Engineer: The target is a partial protein from Malacalcyonacea, possibly a single domain, and the binder is an antibody Fv.

Target: MENGKIRDNQITASTQHNYGHRAPNGRLNFRAGSGRTGAWSSLRNDRNQWLQVDFQRSTIITGISTQGRTDCCNQFIQSYTISFSDDGKNFRSYKPGGMLKVFRGNSDRSSIVNRVVTPSIKARFIRIHPRVFHHHISMRAEFYGCSY

Starting design: VH: QVQLTESGPGLVAPSQSLSITCTVSGFSLTEYEVHWVRQPPGKGLEWLVVIISQGDELYNSALKSRLSISKDNSKSQVFLKMNSLQTDDTAMYYCARDNGMDYWGQGTTLTVSS VL: DIELTQSPATLSVTPGDSVSLSCRASQSVYENLHWYQQKSHESPRLLIKYASELESGIPSRFSGSGSGTDFTLSINSVETEDFGMYFCQQSAGLLDTFGGGTKLEIK

Where is the site?

Analyst: It spans a target loop containing R47 and N48 and neighboring strands, including the stretch from H129 to H134. All structures and binding effects here are computed, not measured. Binder residues carry HC or LC for heavy or light chain, and unprefixed residues are the target's. Numbering is sequential along each chain.

Engineer: The first trial is LC S91D, in CDR-L3, where the serine's backbone hydrogen-bonds to R47. What happens?

Analyst: Predicted affinity decreases, so the starting design remains the parent. No reliable pose emerges to explain why, but a nearby arginine evidently does not guarantee that an acid helps.

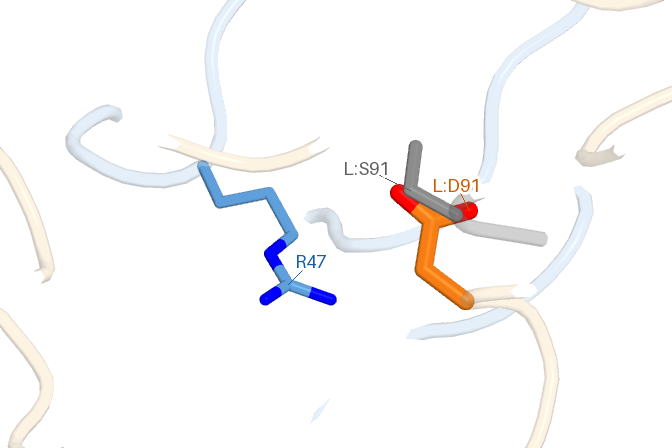
LC S91D near target R47, with the old side chain gray, the new one orange and target residues blue. Here and below, any dashes link polar atoms that lie close in one sampled model; the text counts only contacts that most of the models share.

Engineer: HC L58, in CDR-H2, rests against L100. What about HC L58I?

Analyst: It ranks worse and is dropped. The new contacts are uncertain, though isoleucine branches closer to the backbone and may fit less well.

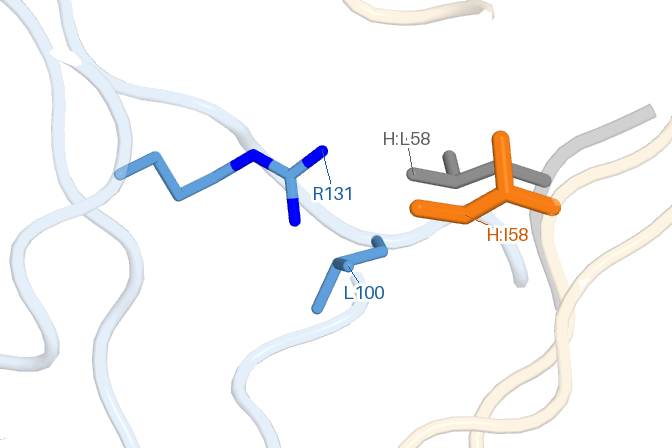
HC L58I with target L100 and R131.

Engineer: HC D98N changes a CDR-H3 aspartate that only grazes N48. How does it fare?

Analyst: Predicted affinity is higher, and this becomes the parent. The asparagine hydrogen-bonds to N48, plausibly because an amide can donate as well as accept. The HC E33 backbone also bonds to N48, and LC D96 gains a salt bridge with R47. These gains apparently outweigh lost contacts between HC D56 and L100, LC Y30 and F76, and LC N32 and the F133 backbone.

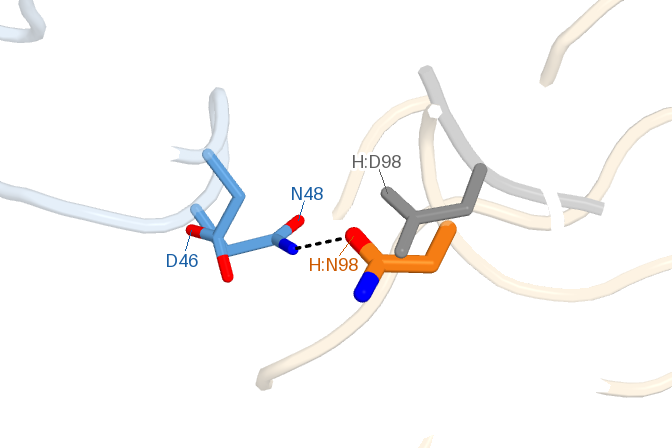
HC D98N with target D46 and N48.

Engineer: LC Y50, in CDR-L2, hydrogen-bonds to the N45 backbone and lies against N45 and F133. What does LC Y50F do?

Analyst: The design ranks far worse, so tyrosine stays. There is no trustworthy pose, but phenylalanine lacks only the hydroxyl, which suggests that its hydrogen bond matters.

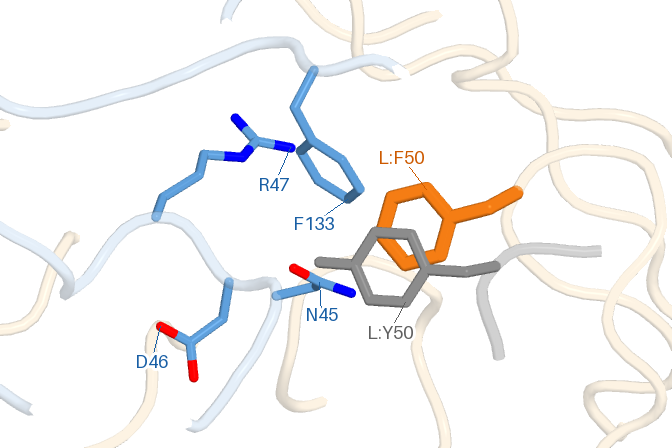
LC Y50F with target N45, D46, R47 and F133.

Engineer: And HC Y32N, in CDR-H1, where the tyrosine brushes R44 and N48?

Analyst: Predicted affinity increases, and the mutation joins HC D98N in the parent. The asparagine makes only faint contact with N48, so the contacts do not explain the gain.

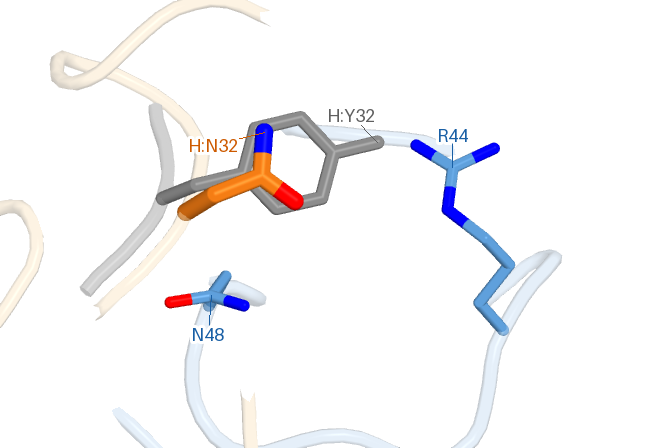
HC Y32N with target R44 and N48.

Engineer: In this parent, LC S91 only skims R47 and V132. How does LC S91L compare?

Analyst: It is less likely to bind, by the model, and is discarded. Its backbone hydrogen-bonds to R47, but HC N99 loses its packing against that arginine. Since aspartate also ranks worse, the position may need a small side chain.

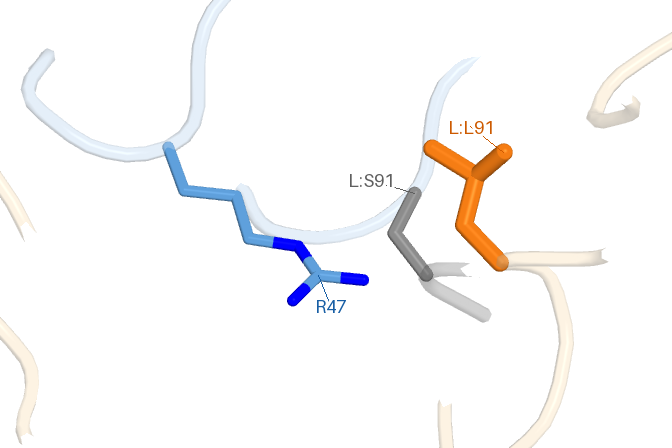
LC S91L with target R47.

Engineer: LC D96L replaces the CDR-L3 aspartate that forms a salt bridge with R47. What follows?

Analyst: Predicted affinity is far lower, and the parent stands. The complex cannot be modelled with confidence, but leucine cannot pair with a charge, so losing the bridge is the likely cause.

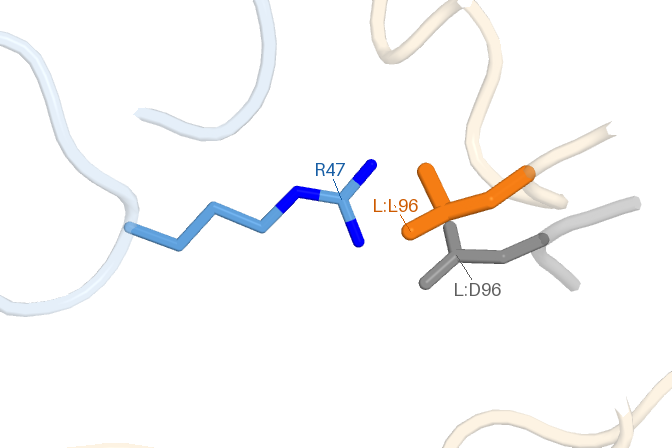
LC D96L with target R47.

Engineer: HC S53, in CDR-H2, lightly touches N48. What about HC S53L?

Analyst: It is predicted to destabilize the complex greatly, so serine remains. Without a dependable pose, crowding by the larger leucine is only a guess.

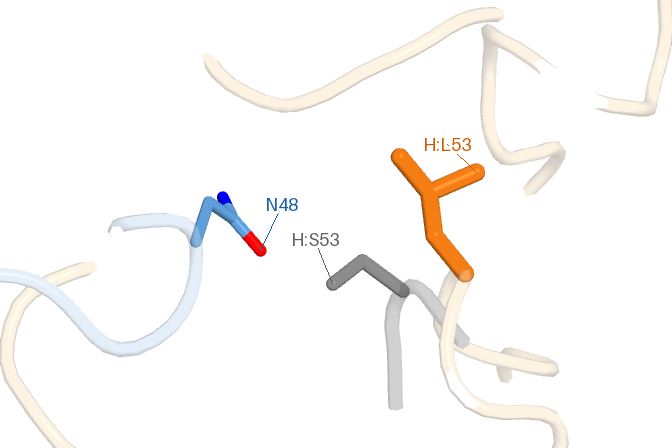
HC S53L with target N48.

Engineer: Next is LC L94E, in CDR-L3, where the leucine's backbone hydrogen-bonds to R131.

Analyst: That ranks far worse and is not kept. Glutamate sits against V102, and the backbone bond is gone. Placing a charge beside a hydrophobic valine is probably costly and may shift the loop.

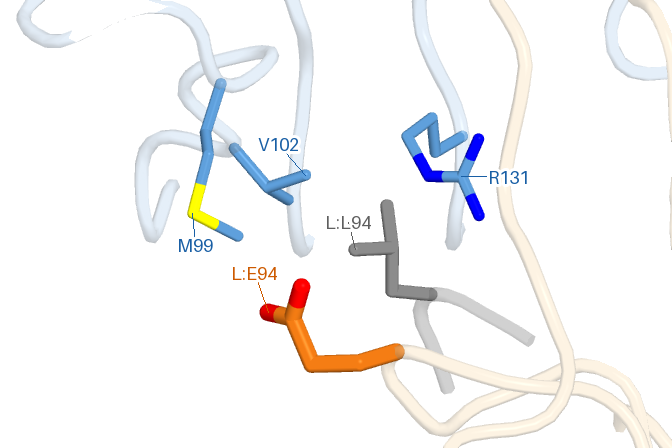
LC L94E with target M99, V102 and R131.

Engineer: HC S53K returns to the serine at the edge of N48. How does lysine do?

Analyst: Predicted affinity decreases sharply, leaving the parent unchanged. Again the pose is unresolved. Leucine and lysine differ in charge but are both much larger than serine, which points to limited room.

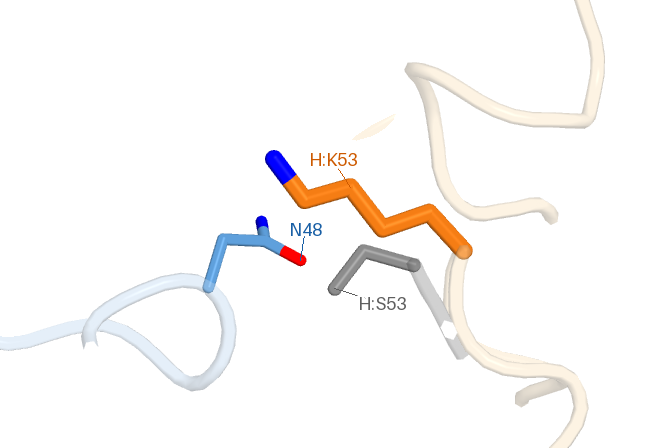
HC S53K with target N48.

Engineer: LC N32, in CDR-L1, now has only glancing contact with Q78, V132 and F133. What does LC N32Q bring?

Analyst: It ranks better and is carried forward. Glutamine packs against V132 and hydrogen-bonds to the F133 backbone. Its extra methylene probably supplies the reach to recover a bond that the starting design has.

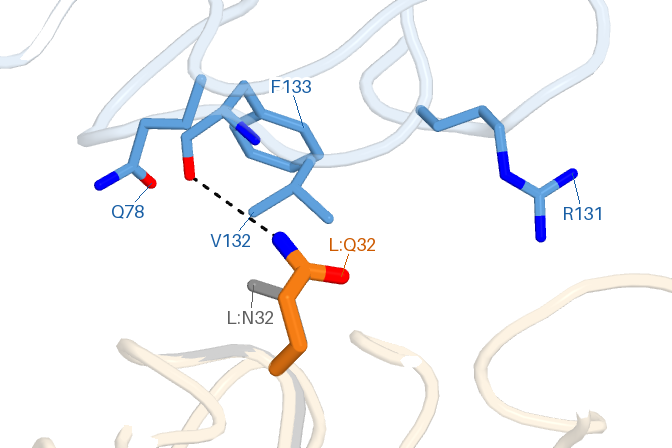
LC N32Q with target Q78, R131, V132 and F133.

Engineer: What about LC G93P, at a CDR-L3 glycine that scarcely meets R47 and R131?

Analyst: Predicted affinity is about the same, so the parent keeps glycine. Proline's own contacts are equally marginal. The LC S91 backbone gains a bond to R47 and LC L94 settles against V102, while the bonds from LC Q32 to F133 and LC L94 to R131 disappear. These changes may cancel.

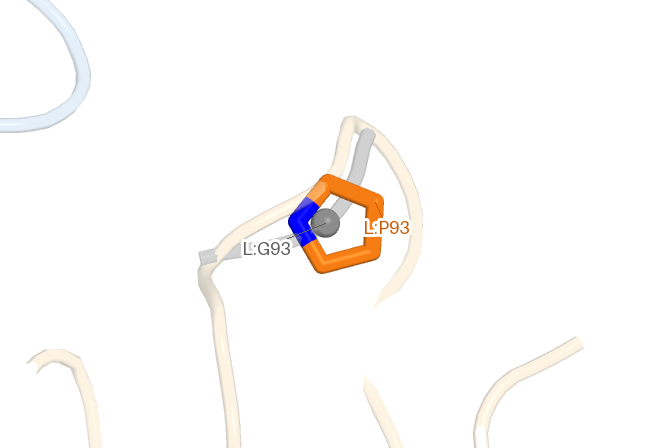
LC G93P, with no target residue near enough to draw.

Engineer: HC N99, in CDR-H3, leans on R47. How does HC N99E rank?

Analyst: Roughly level with the parent, which is retained. Glutamate keeps the packing and adds a salt bridge to R47, while LC Q32 switches its hydrogen bond from the backbone of F133 to that of R131. With HC E33 and LC D96 already pairing with R47, another acid may add little.

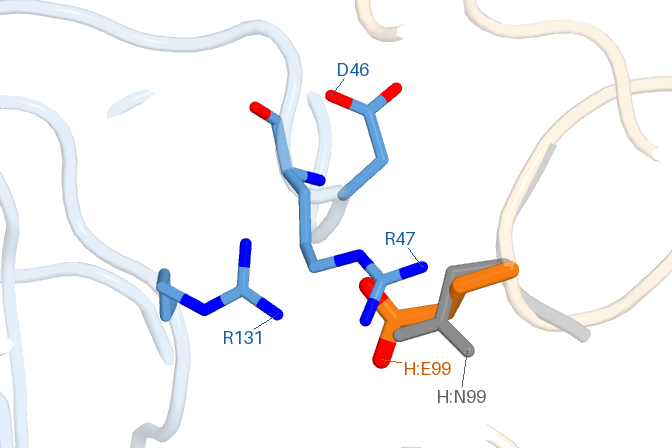
HC N99E with target D46, R47 and R131.

Engineer: LC Q32L replaces the glutamine that contacts V132 and bonds to the F133 backbone. What is the result?

Analyst: Predicted affinity is lower, so glutamine stays. Leucine packs against V132 and F133, but its side chain cannot hydrogen-bond, and LC E31 also loses its bond to H134. The position seems to reward reach combined with a polar tip.

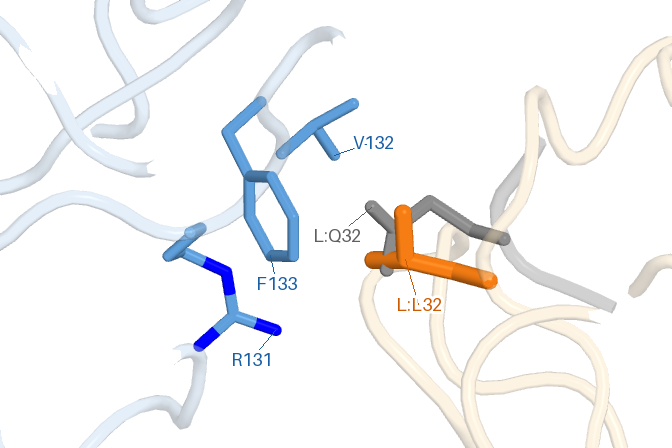
LC Q32L with target R131, V132 and F133.

Engineer: Which design is best overall?

Analyst: The one carrying HC Y32N/D98N and LC N32Q. It ranks far better than the start, with moderate confidence in its predicted interface.

Final design: VH: QVQLTESGPGLVAPSQSLSITCTVSGFSLTENEVHWVRQPPGKGLEWLVVIISQGDELYNSALKSRLSISKDNSKSQVFLKMNSLQTDDTAMYYCARNNGMDYWGQGTTLTVSS VL: DIELTQSPATLSVTPGDSVSLSCRASQSVYEQLHWYQQKSHESPRLLIKYASELESGIPSRFSGSGSGTDFTLSINSVETEDFGMYFCQQSAGLLDTFGGGTKLEIK

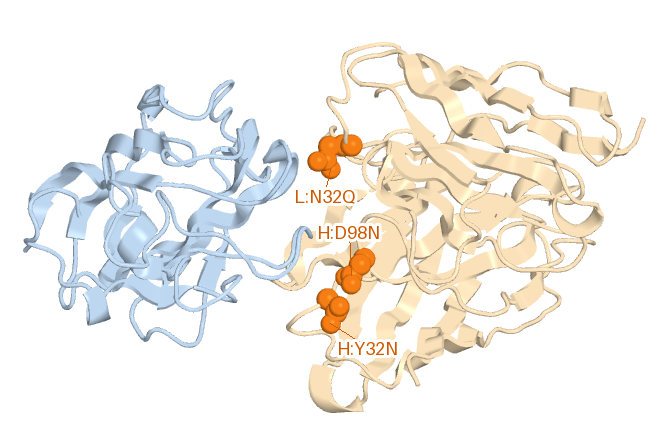
The final complex, with the target pale blue, the binder pale orange and the side chains that differ from the start as orange spheres.

Engineer: What does this target want from a binder?

Analyst: The predictions favor acids at HC 33 and LC 96 to pair with R47, and a neutral amide at HC 98 to bond with N48. They prefer tyrosine at LC 50 and glutamine at LC 32, each combining packing with a hydrogen bond to target backbone. Asparagine outranks tyrosine at HC 32, for unclear reasons. HC Q54 and HC D56 add modelled polar contacts to H129, S93 and K95, though no trial tests them.

The predictions also favor keeping small serines at HC 53, which bonds to N48 in the final model, and LC 91, along with leucines at HC 58 and LC 94. They argue against enlarging those serines, putting an acid at LC 94, or stripping the polar groups from LC 32, LC 50 and LC 96.